User: The target is a DUF86 domain-containing protein from Burkholderiales.

Target sequence: MYHRSLYDIVMETGASIGQLIQALQSEDELFASTLTLRAIEAQLLIMAHTLGNVTPALHQRLIEVDWNGWTVLHDKLRHGVEPRRSEIWYAVSALVPQTMALLQDLRRKQPVWFELGY

Starting binder: PLSEEEKEEIRELLNFLKDEPLVVMKFIVTKAAQNLKEYFDLDIDDDLIKEGKEADDKEAAYEVKDKILELIQ

Computed backbone of the complex, before any changes:
Amino acid sequence: MYHRSLYDIVMETGASIGQLIQALQSEDELFASTLTLRAIEAQLLIMAHTLGNVTPALHQRLIEVDWNGWTVLHDKLRHGVEPRRSEIWYAVSALVPQTMALLQDLRRKQPVWFELGY
Amino acid sequence: PLSEEEKEEIRELLNFLKDEPLVVMKFIVTKAAQNLKEYFDLDIDDDLIKEGKEADDKEAAYEVKDKILELIQ
């Protein structure tokens, strides 16, 4: 099962999004920068794709994750449909950090699930 | 040498490539190559990782996937 690879990809993409947002002084600055917005969208798409392949076991243990939010975002980004500004801001400010925190908490509680080759 | 469980983890990761944009495919095949080198201590040179990062169409990304699958079969 690929739980460790899923964890690593989510953390890597989430960290990249965090770094891109940390450089911004406001929400308005994000949407004024096409380069920054496209970089964030690429990371969101990779993260959403990875989460869309979560196992039923992980899904059941991560029930607090906004799975519908990830599904809608993945569907839009993979088909080239630009999400609403509010959807992007929700994703970077809440959806991503909450998903990362819940996954980190699960790894702390069930470390064997995230061993390579599990 | 990799266990069958470790090989299957790589196969599952690579099986997620279908029907995704190139940016996802490049990331995934690059990550699989990096995992083989870093996490599974396989002797993979940097050229395969570079091929994944530099893939400029889906065919190139699938070529990297096929090379990885050949390495672990």

All structures and binding effects here are computed, and would need experiments to confirm them.

What does D19L/I28V do to the binder?

Model: The backbone of loop residue D19 hydrogen-bonds to target R78, and I28 in helix 2 rests against target H49. The pair is predicted to be strongly deleterious. No reliable binding mode emerges, and neither edit can be singled out.

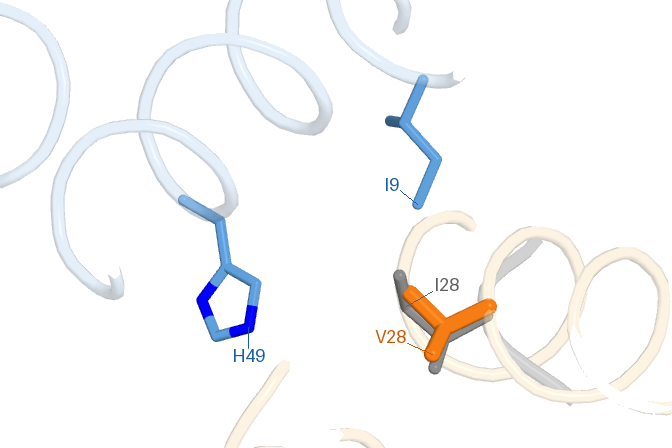
I28V, with the old side chain gray, the new one orange, and target I9 and H49 blue. Dashes in these pictures mark polar contacts in a single prediction; a bond that most other predictions lack is treated as absent in the text.

User: What about E12N?

Model: Binder E12, in helix 1, touches target Y2 and hydrogen-bonds to its backbone. Predicted binding is greatly improved, making this variant the reference for further edits. N12 keeps the contact without the hydrogen bond, so a shorter, uncharged side chain may fit better.

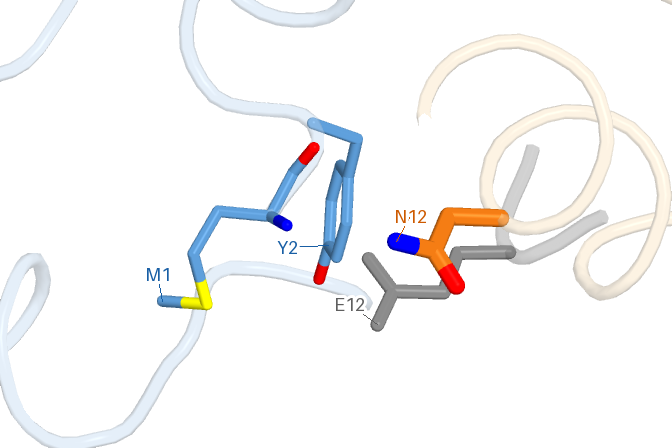
E12N beside target M1 and Y2.

User: And L13S/F27L?

Model: L13 in helix 1 meets target S5, while F27 in helix 2 covers target I9, E12 and I46. The calculation strongly disfavors the variant and leaves its placement uncertain. Shrinking both side chains may remove too much nonpolar surface.

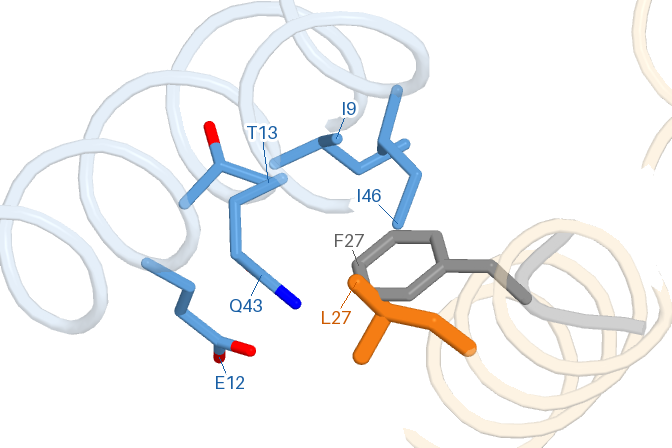
F27L near target I9, E12 and I46.

User: How does N35H fare?

Model: N35 in helix 2 hydrogen-bonds to target S5. The edit brings a large predicted loss. H35 still touches that serine but loses the bond, perhaps because its ring is poorly aligned in this model.

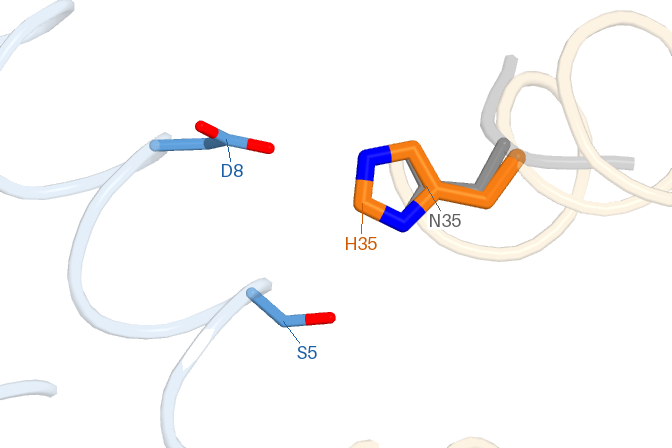
N35H with target S5 and D8.

User: What happens with E9L/F27L?

Model: E9 in helix 1 contacts target Y2 and L116 and hydrogen-bonds to target S5; F27 lies against target I9, E12 and I46. A much weaker binder is expected. The complex is uncertain, though leucine's side chain cannot replace glutamate's hydrogen bonding, which may contribute.

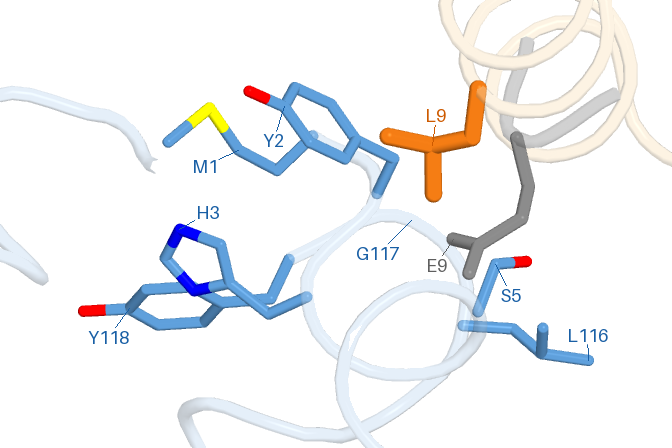
E9L laid onto the reference pose, near target Y2, S5 and L116.

User: And L17K/K18E?

Model: Neither loop residue has a lasting target contact. The pair is predicted to be beneficial and joins E12N in the reference. K17 reaches target H74 and R78, while E18 stays free. Elsewhere, contacts shift: L13 gains target I9, for example, and F16 loses target N53. Lysine's reach may help, but its effect is not isolated.

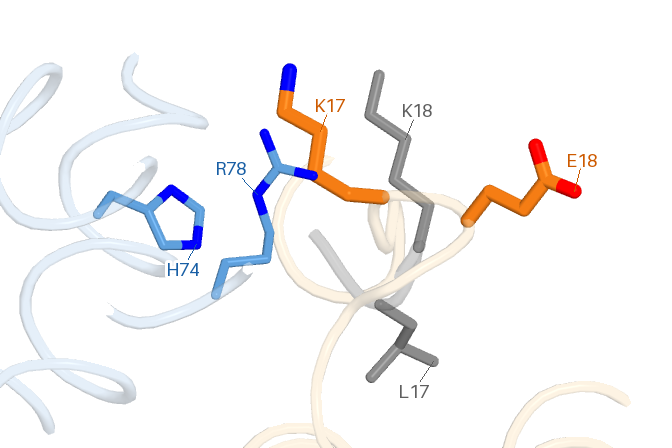
L17K/K18E near target H74 and R78, with the old binder laid onto the new pose.

User: What about V24I/K31H?

Model: In helix 2, V24 nestles against target L45, I46 and H49; K31 touches target I9 and forms a salt bridge with target E12. Predicted binding is sharply reduced, with no dependable docking geometry. Crowding at 24 or loss of charge at 31 could be responsible.

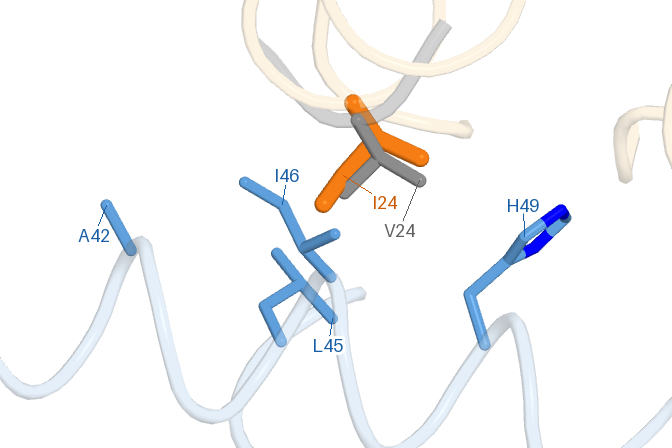
V24I among target A42, L45, I46 and H49.

User: How about N15D/I28L?

Model: The backbone of loop residue N15 hydrogen-bonds to target N53, and I28 contacts target H49. This variant is heavily disfavored by the calculation. Its position on the target is unresolved, so contacts cannot explain why.

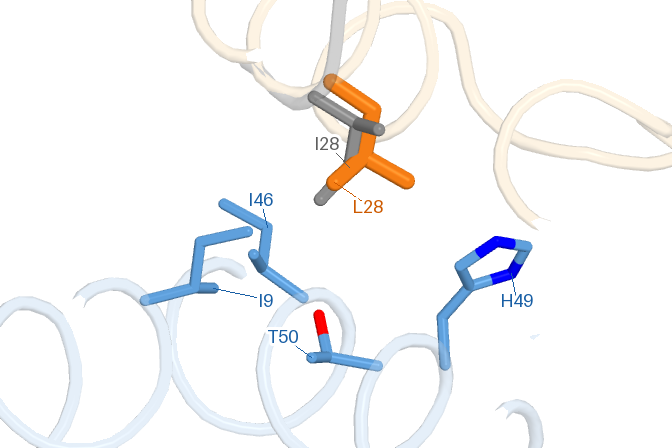
I28L near target I9, I46, H49 and T50.

User: What does E6L/K17Y do?

Model: E6 in helix 1 touches target L116, and K17 meets target H74 and R78. The predicted loss is large. L6 shifts to target M1, and Y17 keeps only target R78. A rigid ring may suit this site less than flexible lysine, though E6L could also matter.

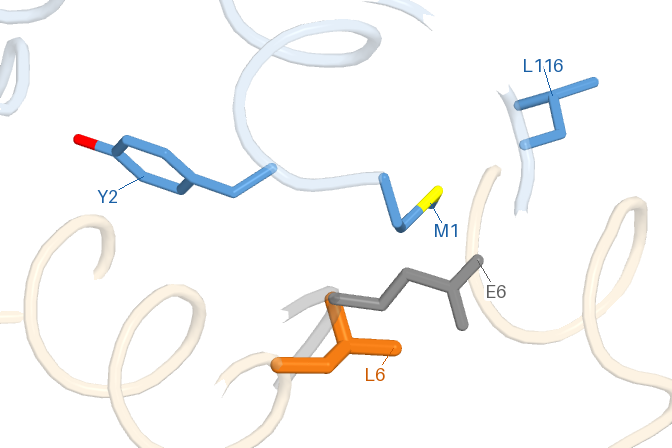
E6L with target M1, Y2 and L116.

User: And E9Y/E20T?

Model: E9 now hydrogen-bonds to the backbone of target R4, S5 and L6, and loop residue E20 bonds to target H74 while touching target H49. The pair is predicted to be highly deleterious, without a trustworthy bound structure. Glutamate at 9 probably caps the start of a target helix, a role tyrosine would fill poorly.

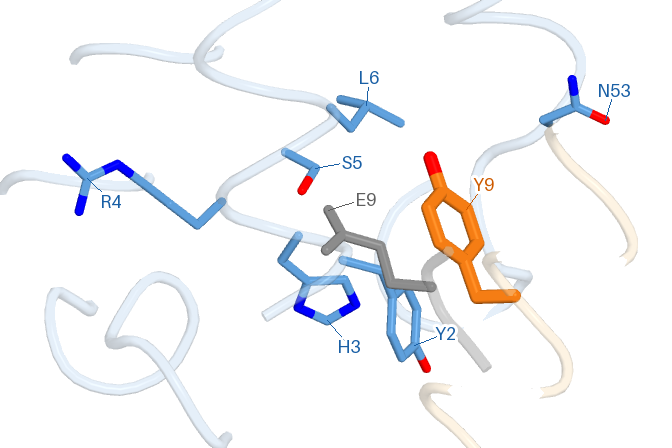
E9Y beside target R4, S5 and L6.

User: What about I10V/K31A?

Model: I10 in helix 1 grazes target S5, and K31 contacts target I9 and pairs with target E12. Predicted binding falls steeply. V10 meets target Y2, while A31 retains target I9 but loses the salt bridge, a plausible cost.

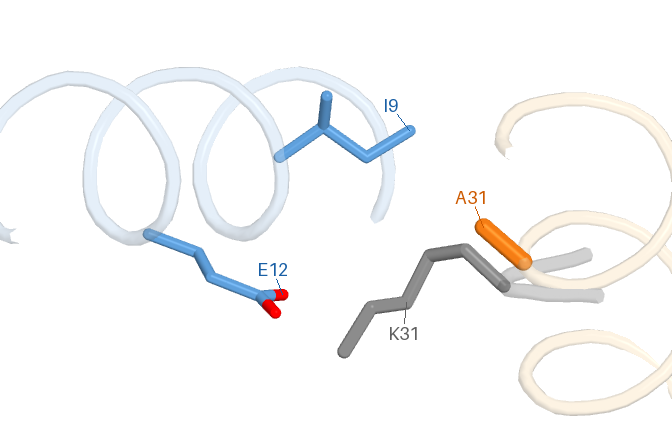
K31A with target I9 and E12.

User: How does E9W/E20Q compare?

Model: E9 bonds to the target's R4 to L6 backbone, and E20 to target H74. This is expected to be a far weaker binder. W9 contacts target Y2, S5 and L6 and bonds to target N53, while Q20 only brushes the surface. The new contacts apparently cannot replace the glutamates' hydrogen bonds.

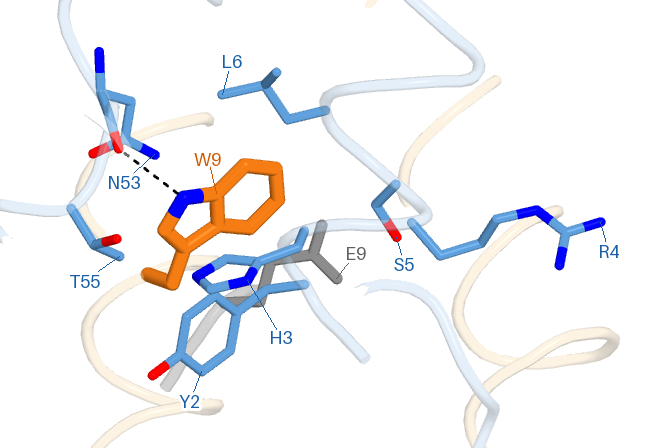
E9W near target Y2, S5, L6 and N53.

User: And L71I?

Model: L71 in helix 4 has no persistent target contact. The edit is predicted to be neutral and is not kept. I71 also stays off the interface, which probably explains the tolerance.

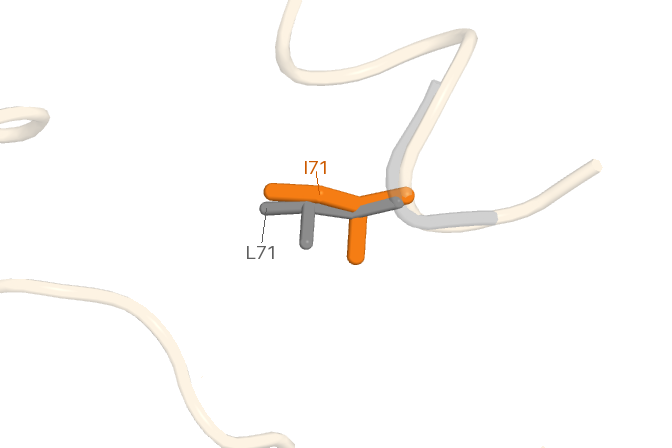
L71I, with no target residue close enough to draw.

User: What happens with V24L/F27H?

Model: V24 sits against target L45, I46 and H49, and F27 against target I9, E12 and I46. The calculation strongly disfavors the pair. L24 keeps the same partners, but H27 retains only target I46. Reduced coverage at 27 or extra bulk at 24 may be the cause.

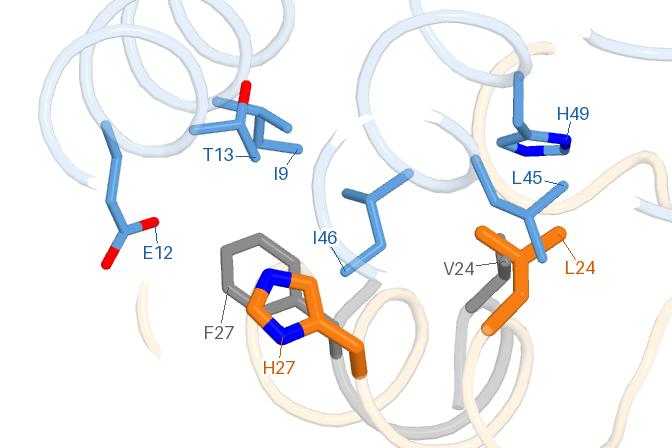
V24L/F27H with target I9, E12, L45, I46 and H49.

User: What about L13N/V24A?

Model: L13 now touches target I9 and T50, with a backbone bond to target H49; V24 meets target L45, I46 and H49. Predicted binding is greatly reduced. No convincing complex forms, possibly because both edits strip hydrophobic surface from the interface.

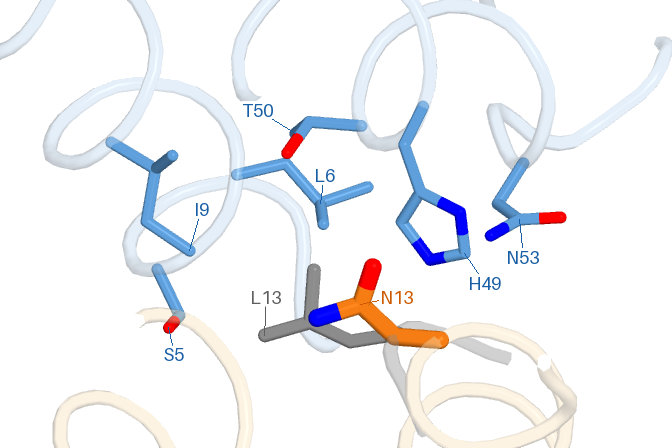
L13N near target I9, H49 and T50.

User: And F27R/Q73E?

Model: F27 contacts target I9, E12 and I46, while terminal Q73 has no steady partner. Predicted binding is essentially unchanged, so the reference stands. R27 keeps target I46 and forms a salt bridge with target E12, K31 gains one with target D8, and E73 stays free. Charge pairing may offset the lost ring.

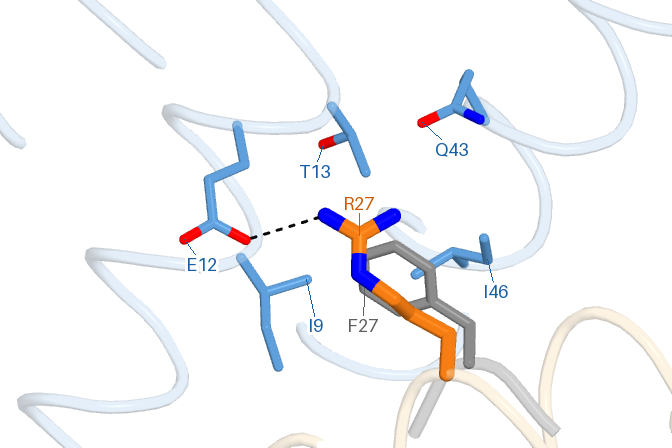
F27R with target I9, E12 and I46.

User: How does N35H/Y62D fare?

Model: N35 hydrogen-bonds to target S5, and Y62 in helix 4 makes no lasting target contact. There is a predicted gain, and the variant becomes the reference. H35 keeps the bond and lies against target S5 and I9, Y39 trades a hydrogen bond to target R4 for one to target D8, and D62 stays off the interface. N35H alone is strongly disfavored before L17K/K18E, so histidine's fit may depend on those edits or on Y62D.

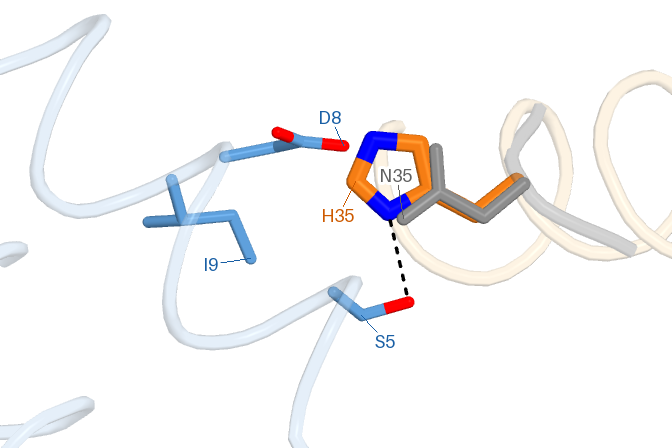
N35H beside target S5, D8 and I9.

User: Which design is best overall, and what does this target want?

Model: The best carries E12N/L17K/K18E/N35H/Y62D and is expected to be a much stronger binder than the start, with a confidently modelled interface.

Its sequence: PLSEEEKEEIRNLLNFKEDEPLVVMKFIVTKAAQHLKEYFDLDIDDDLIKEGKEADDKEAADEVKDKILELIQ

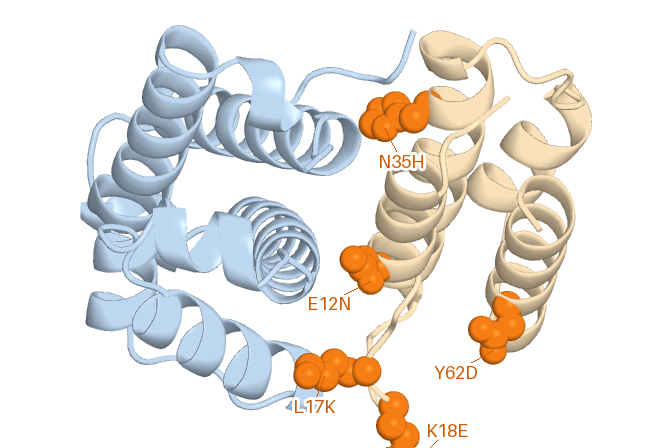
The final complex, with the target pale blue, the binder pale orange and side chains that differ from the start as orange spheres.

The predictions favor a nonpolar center, with binder L13, F16, P21, V24, F27 and I28 covering the target patch around I9, L45, I46 and H49. Valine appears suited to 24, while 27 seems also to tolerate arginine, which reaches target E12.

Around that center, they favor specific polar side chains: E9 for the target's R4 to L6 backbone, E20 for target H74, K31 for target E12, and asparagine over glutamate at binder position 12. K17 and a hydrogen-bonding H35 are supported only in combination with other edits.

The calculations argue against replacing E9, E20 or K31, making L13 small and polar, reshaping V24 or I28, or putting leucine or histidine at 27. These warnings all come from paired edits, so each position's share remains uncertain.